# Design review: a nanobody against a Cellulosilyticum single-stranded DNA-binding protein

The target is a single-stranded DNA-binding protein from Cellulosilyticum, possibly one domain of it. The site consists of β-strands and their connecting loops, and the binder is a 125-residue nanobody. No experiment stands behind the structures or binding outcomes described here; all are computed predictions.

Target sequence: MNQVNLMGNVTRDLELKESATHHKYVQFVLAVNPIGSKDRSADFINMVAFGTQAERLSSYVQKGTKLAVSGHLASESYVNKDGAQRTSTNVVIETFELVGKNKSKVKEEAVEA

Starting nanobody: QVQLVESGGGLVQAGGSLRLACIASGRGASTYDMAWFRQAPGKEREFVAAIRSRDGDTYYGESVKGRFTISRDNAKNTVYLQMNRLKPEDTAVYFCAAFKLEGPFHLRLRAIDFWGQGTQVTVSS

Modelled complex:
Amino acid sequence: MNQVNLMGNVTRDLELKESATHHKYVQFVLAVNPIGSKDRSADFINMVAFGTQAERLSSYVQKGTKLAVSGHLASESYVNKDGAQRTSTNVVIETFELVGKNKSKVKEEAVEA
Amino acid sequence: QVQLVESGGGLVQAGGSLRLACIASGRGASTYDMAWFRQAPGKEREFVAAIRSRDGDTYYGESVKGRFTISRDNAKNTVYLQMNRLKPEDTAVYFCAAFKLEGPFHLRLRAIDFWGQGTQVTVSS
Repeated sequence: MNQVNLMGNVTRDLELKESATHHKYVQFVLAVNPIGSKDRSADFINMVAFGTQAERLSSYVQKGTKLAVSGHLASESYVNKDGAQRTSTNVVIETFELVGKNKSKVKEEAVEA
Repeated sequence: QVQLVESGGGLVQAGGSLRLACIASGRGASTYDMAWFRQAPGKEREFVAAIRSRDGDTYYGESVKGRFTISRDNAKNTVYLQMNRLKPEDTAVYFCAAFKLEGPFHLRLRAIDFWGQGTQVTVSS
């Protein structure tokens, strides 16, 4: 079984990318605060999404957006331009939900008669 | 559609040399970029060296720079790995790999199109 559930804030604006094999994807970092830890800063968790989920994330999510994510861990190994092999462990997003509204959107919506 | 067959593996003492060969066959085999990877038991597959088909540029993993040399014989569709000053930590199964890159070298292991079956290299102390 390989399942991860996280809630946190997106640390930078997203950029929708396309691989040479025609796969759309997005990569970003989610800042997650540990529950009950007084001595810990946020954990920064590598996230990836593919296909339709990548398109939806790039359309609805910006720096600071709070997400609830369900997905699984995956490792990806790659070789960079200097011949160095690197491995990153990512959460592959299967589902996500936006948590709350942006403060600016809430202000705009709260303006009444 | 492309088949890769490795050869040249075996047992060698530390400090020795081996030359691995990978013969690529099948339609379009000569257009592929080629690489060597290795895998020791219980470890992830590790990049060793690559050679670009288009310009012959070569790339080496940090652990093998200066000791290993990748080369290609286009007439035979064969890629070689000359391994010098071998160490016990070089013990692994060595795999030939074929891939195509359109731009600067950045190779994701999942983007490898074809893998060979591997050849065992064992370096004794």

Numbering is sequential along each chain and follows no antibody scheme. At the start, the binder's CDR3 runs alongside a target hairpin, with F105, L107 and L109 making backbone hydrogen bonds to target K81, V79 and S77, respectively. Binder H106 rests against target Y78, and binder R108 forms a salt bridge with target E76. Framework residues R45, F47 and K65 also meet the hairpin.

Each mutant is built on and compared with the working design, meaning the best design so far.

## CDR3 along the target hairpin

L107E weakens predicted affinity for the target. Binder L107 pairs with target V79 through its backbone, which glutamate could also do in principle, yet the mutant has no reliable modelled placement. The cost may come from bringing a charge to a strand pairing where water is partly excluded.

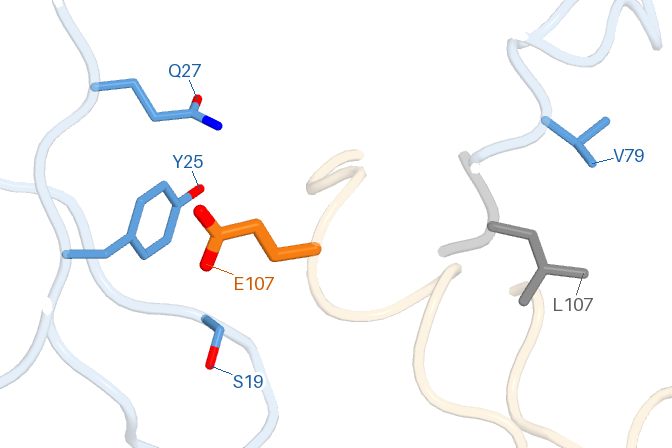
L107E overlaid on the earlier pose near target S19, Y25, Q27 and V79, with the old side chain gray, the new one orange and target residues blue. Dashes in these pictures mark polar contacts in a single prediction; some don't hold up in repeat predictions, and the text doesn't count them.

One would expect L109Y to bind more weakly than the working design. Binder L109 hydrogen-bonds to the backbone of target S77 and nestles against S77 and Y78. With tyrosine, no convincing complex emerges, perhaps because the larger, rigid ring fits poorly where leucine sits.

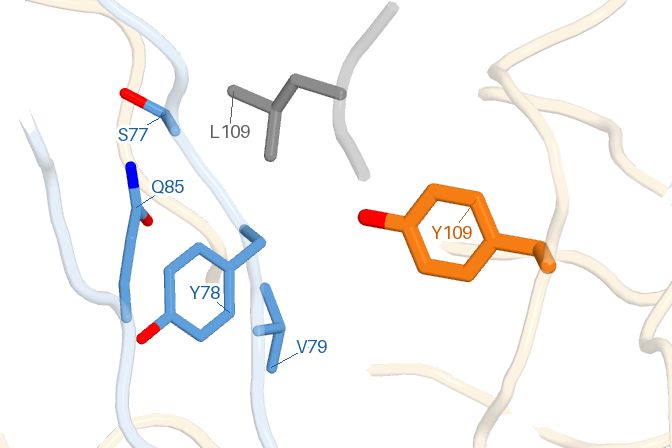
L109Y overlaid on the earlier pose, with target S77, Y78, V79 and Q85.

For F105R+L107R+L109V, predicted binding is weaker than that of the working design. These edits alter the residues pairing with the hairpin and remove the binder's F105 ring from target V79, N80 and K81. Lost nonpolar surface and added positive charge are plausible causes, but the mutant's placement is uncertain and the edits cannot be separated.

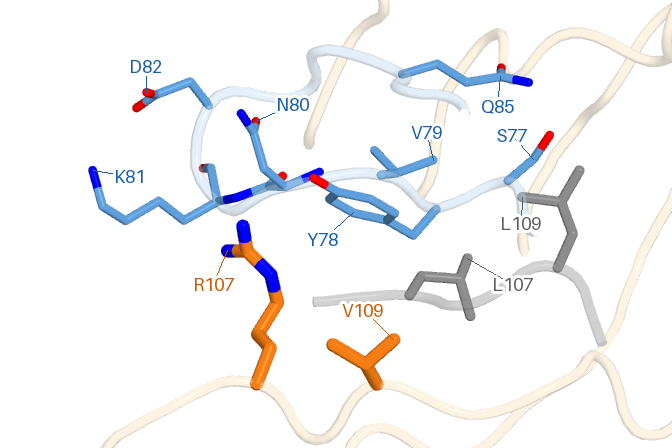
L109V and L107R overlaid on the earlier pose, beside target S77 through D82 and Q85.

## CDR3 and the neighbouring sheet

L107V+R108P+R110F is predicted to bind far more strongly, and it becomes the working design. Binder R110 only grazes target A74 and S75, whereas F110 lies against target Y25, Q27, V48, F50 and E76. The aromatic and aliphatic side chains in this patch suit a phenyl ring.

Binder V107 keeps the backbone bond to target V79, while P108 gives up the E76 salt bridge and makes only light contact. Elsewhere, binder Y32, F37 and A111 gain contact with target A20, V79 and Y25, respectively, and binder K65 loses its bond to target D82. Covering the patch is an attractive explanation, but the gain belongs to the three edits together.

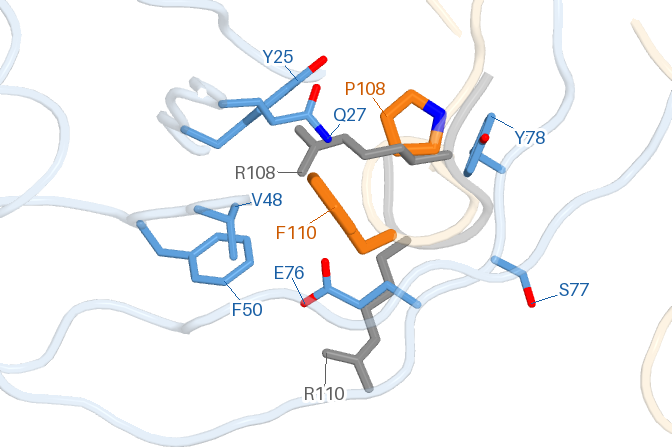
R110F and R108P, with the old binder overlaid on the new pose, among target Y25, Q27, V48, F50, E76, S77 and Y78.

## CDR3 at the A20 loop and the hairpin

The binder bearing D113S underperforms the working design in predicted binding. Binder D113 hydrogen-bonds to target S19 and T21 and to the backbone of A20 and T21, while serine merely brushes this loop. A new backbone bond from binder I112 to target A20 does not compensate, and binder Y32 and F114 lose their loop contacts. Serine probably lacks the reach and accepting capacity of the carboxylate.

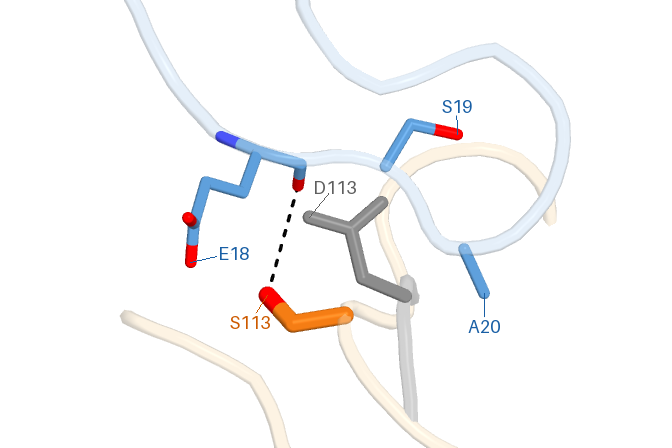
D113S, with the old binder overlaid on the new pose, near target E18, S19 and A20.

With L109Y, now made on the current working design, the binder is expected to bind far less tightly. Leucine again holds target S77 and Y78, and tyrosine again leaves no dependable pose. The same direction in both backgrounds suggests a local problem of fit.

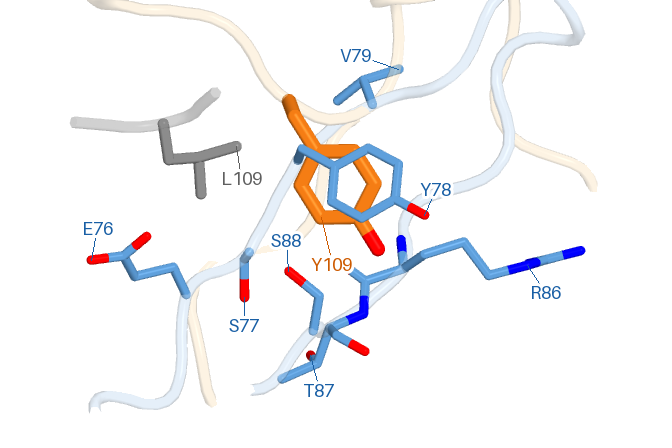
L109Y overlaid on the earlier pose, with target E76 through V79 and R86 through S88.

## CDR1

A29F improves predicted affinity and is carried into the working design. Neither alanine nor phenylalanine at this binder position makes persistent contact with the target, and the only change elsewhere is that binder D113 sits less closely against target S19. The contacts do not explain the gain.

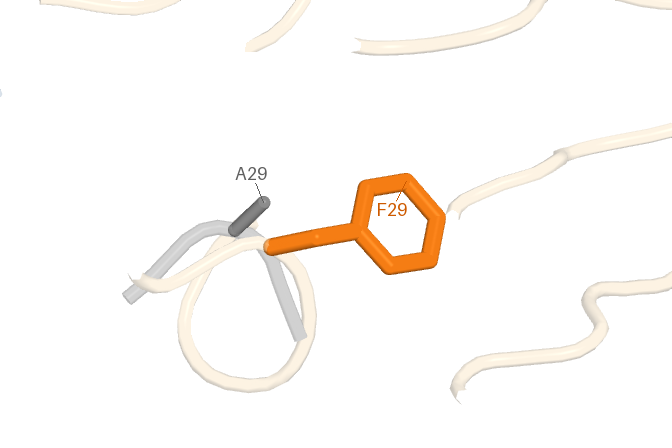
A29F on the binder, with no target residue close enough to be drawn.

One would expect Y32L to bind about as tightly as the working design. Binder Y32 rests on target A20, which leucine only skims, while binder D113 regains close contact with target S19. The ring's contact appears dispensable, though the edit brings no advantage and Y32 stays.

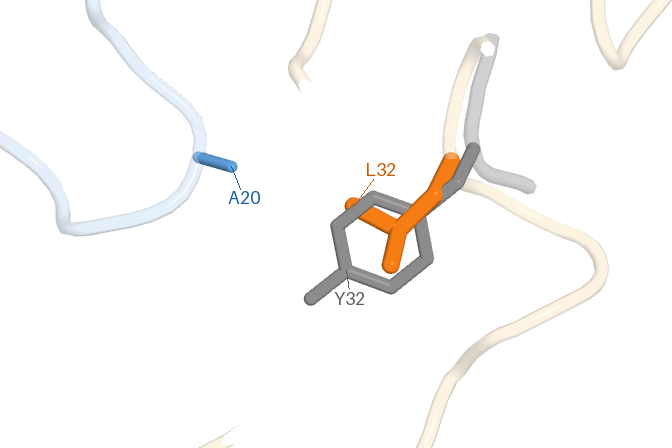
Y32L beside target A20.

## CDR3 across the sheet and loop

For P108N, predicted binding is far weaker than that of the working design. Binder P108 only lightly touches target Y25, Q27, S77 and Y78, yet the asparagine mutant cannot be placed with confidence. Proline restricts backbone rotation, so its value may lie in shaping CDR3 between the residues that pair with the hairpin.

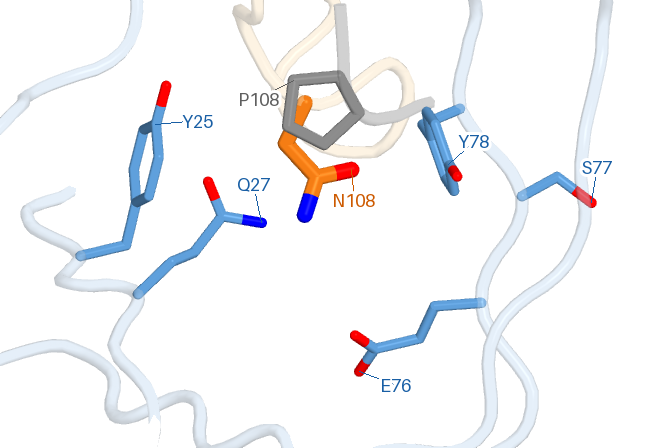
P108N overlaid on the earlier pose, near target Y25, Q27, E76, S77 and Y78.

S30G+V107L+F110R is predicted to bind far less strongly than the working design. Binder position 30 has no lasting target contact in either form, and L107 preserves the backbone bond to target V79. R110, however, keeps only E76 from the target patch that F110 covers, and binder F37 and A111 lose target V79 and Y25. Removal of the ring is the likeliest cause, although this mutant does not isolate it.

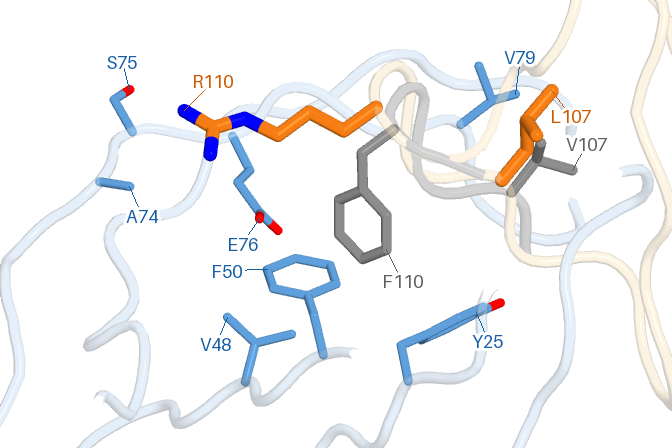
F110R and V107L, with target Y25, V48, F50, A74, S75, E76 and V79.

The binder bearing K100R performs like the working design in predicted binding, so K100 stays. Both side chains lean on target A20, and binder D113 gains close contact with target S19. Lysine and arginine each offer an aliphatic stem and a positive tip, which probably makes them interchangeable here.

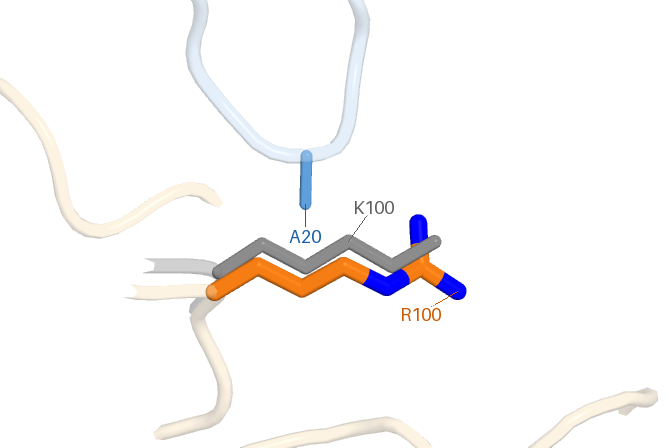
K100R beside target A20.

With F99L+L109E+F110L, the binder is expected to bind far less tightly. Binder F99 only grazes target A20, but L109 holds the hairpin and F110 covers the sheet patch. No trustworthy pose remains to inspect. A charge beside target Y78 and a smaller side chain over target V48 and F50 could both contribute.

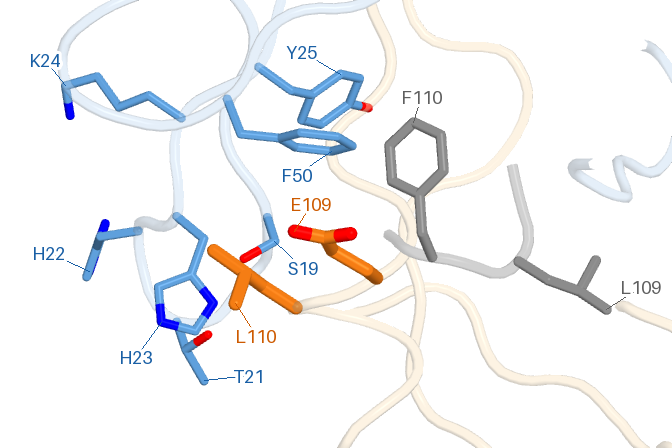
F110L and L109E overlaid on the earlier pose, with target S19, T21 through Y25, and F50.

L109P+D113F+F114L greatly weakens predicted affinity and leaves the binder's placement unresolved. Proline has no amide hydrogen and could disrupt the backbone pairing with target S77. Phenylalanine cannot reproduce the side-chain hydrogen bonds of binder D113 to the target loop, and the F114 ring against target T21 is also replaced. How the loss divides among these edits is unknown.

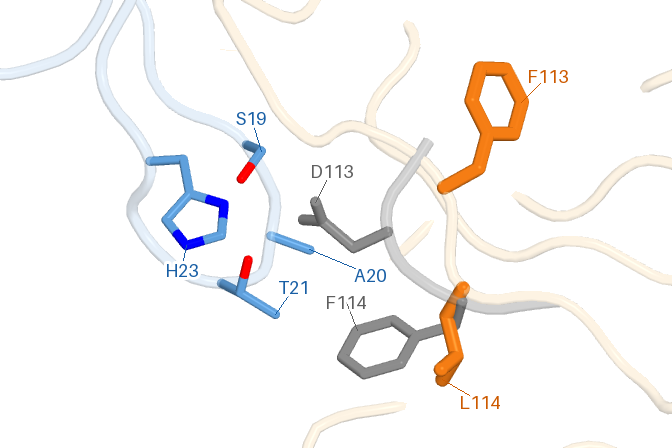
D113F and F114L overlaid on the earlier pose, near target S19, A20, T21 and H23.

One would expect V107L+P108R+F110R, which restores the starting CDR3, to bind far more weakly than the working design. Binder R108 recovers its salt bridge to target E76 and binder K65 its bond to target D82, while R110 bonds to the backbone of target S75. Lost are the F110 patch contacts and those of binder F37, A111 and D113 with target V79, Y25 and S19, respectively. The polar gains appear to be a poor exchange for nonpolar burial and the shape proline may give the loop.

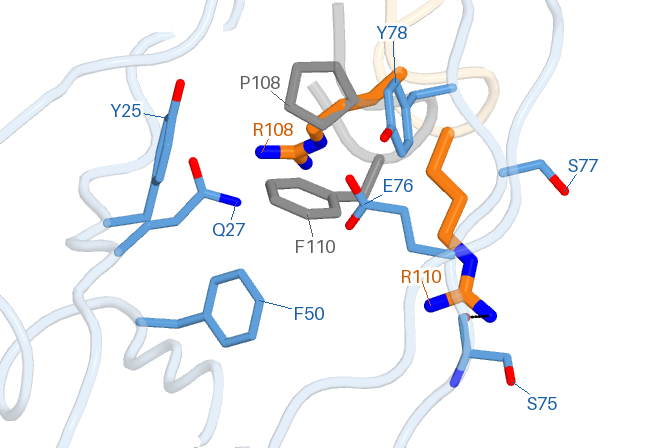
F110R and P108R, with target Y25, Q27, F50 and S75 through Y78.

## The aromatic positions of CDR3

For F105L, predicted binding is far weaker than that of the working design. Leucine keeps the backbone bond to target K81 but loses the ring's close fit against V79 and K81, and binder F110 loses contact with target Q27. This single edit suggests that backbone pairing is not enough at the hairpin tip, where a flat ring can cover both valine and the stem of lysine.

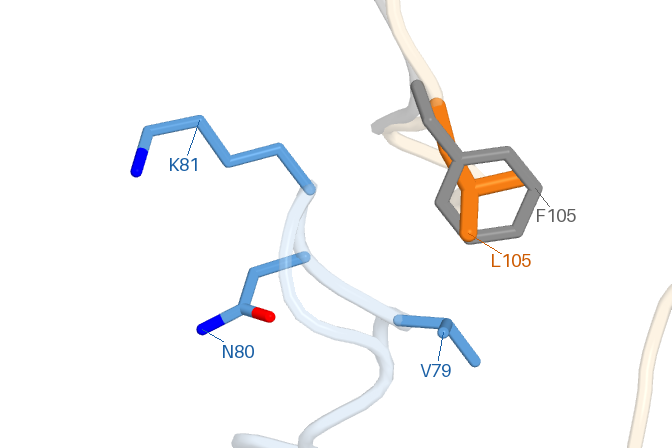
F105L beside target V79, N80 and K81.

F114I is predicted to bind more strongly and is carried into the working design. Binder F114 meets target T21, whereas I114 meets both A20 and T21. Binder P108 settles against target Y25, and binder D113 exchanges its bonds to the target's A20 and T21 backbone for bonding to H23. Binder F37 loses target V79. The smaller, branched side chain may let CDR3 seat better against the loop.

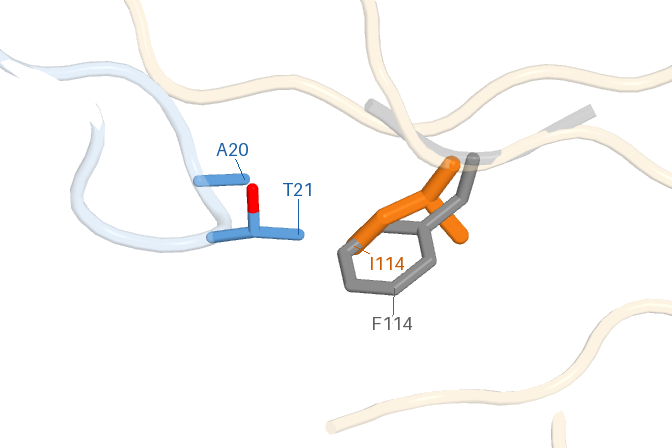
F114I beside target A20 and T21.

The binder bearing F105Y+H106T+F110Y falls far below the working design in predicted binding. Binder Y105 still touches target K81 but loses its backbone bond there and its contact with V79. T106 stays against target Y78, and Y110 keeps the sheet patch while adding a hydrogen bond to target Q27. Binder P108 and I114 lose their hold on target Y25 and A20. Disruption at the hairpin tip is a plausible cause, as is the cost of burying a hydroxyl, but none of these edits is tested alone.

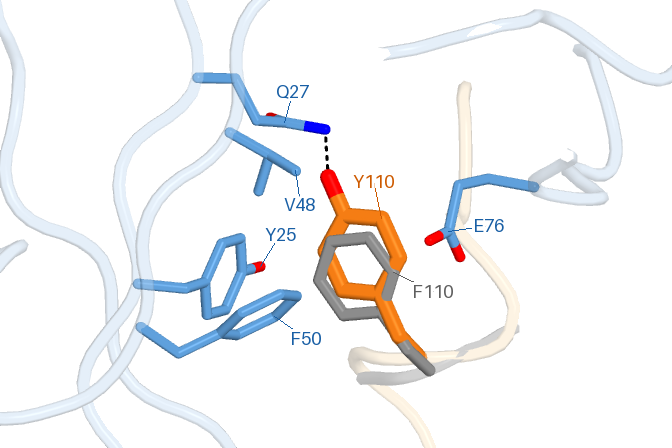
F110Y among target Y25, Q27, V48, F50 and E76.

## The whole interface

The best design overall carries A29F+L107V+R108P+R110F+F114I. It is predicted to bind far more strongly than the starting nanobody, and its interface is modelled with confidence.

Final nanobody: QVQLVESGGGLVQAGGSLRLACIASGRGFSTYDMAWFRQAPGKEREFVAAIRSRDGDTYYGESVKGRFTISRDNAKNTVYLQMNRLKPEDTAVYFCAAFKLEGPFHVPLFAIDIWGQGTQVTVSS

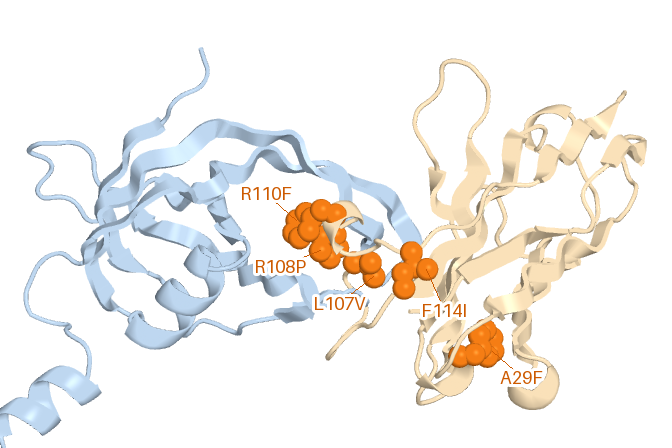
The final complex, with the target pale blue, the binder pale orange and side chains that differ from the start as orange spheres.

The predictions favor a CDR3 that pairs with the target hairpin, covers the neighbouring sheet and reaches the A20 loop. Along the hairpin, they favor binder F105 against target V79 and K81, a nonpolar residue such as valine at 107, proline at 108, and leucine at 109 against target S77 and Y78. On the sheet, they favor phenylalanine at 110 over target Y25, V48 and F50, though that evidence comes entirely from combined edits. At the loop, they favor aspartate at 113 for hydrogen bonding and isoleucine at 114 for nonpolar fit. Binder F29 helps for no evident reason, while positions 32 and 100 tolerate the replacements tried.

The predictions disfavor glutamate at binder position 107, tyrosine at 109, leucine at 105, asparagine at 108 and serine at 113. They also argue against giving up the proline and ring at 108 and 110 for arginines, even when that restores a salt bridge to the target.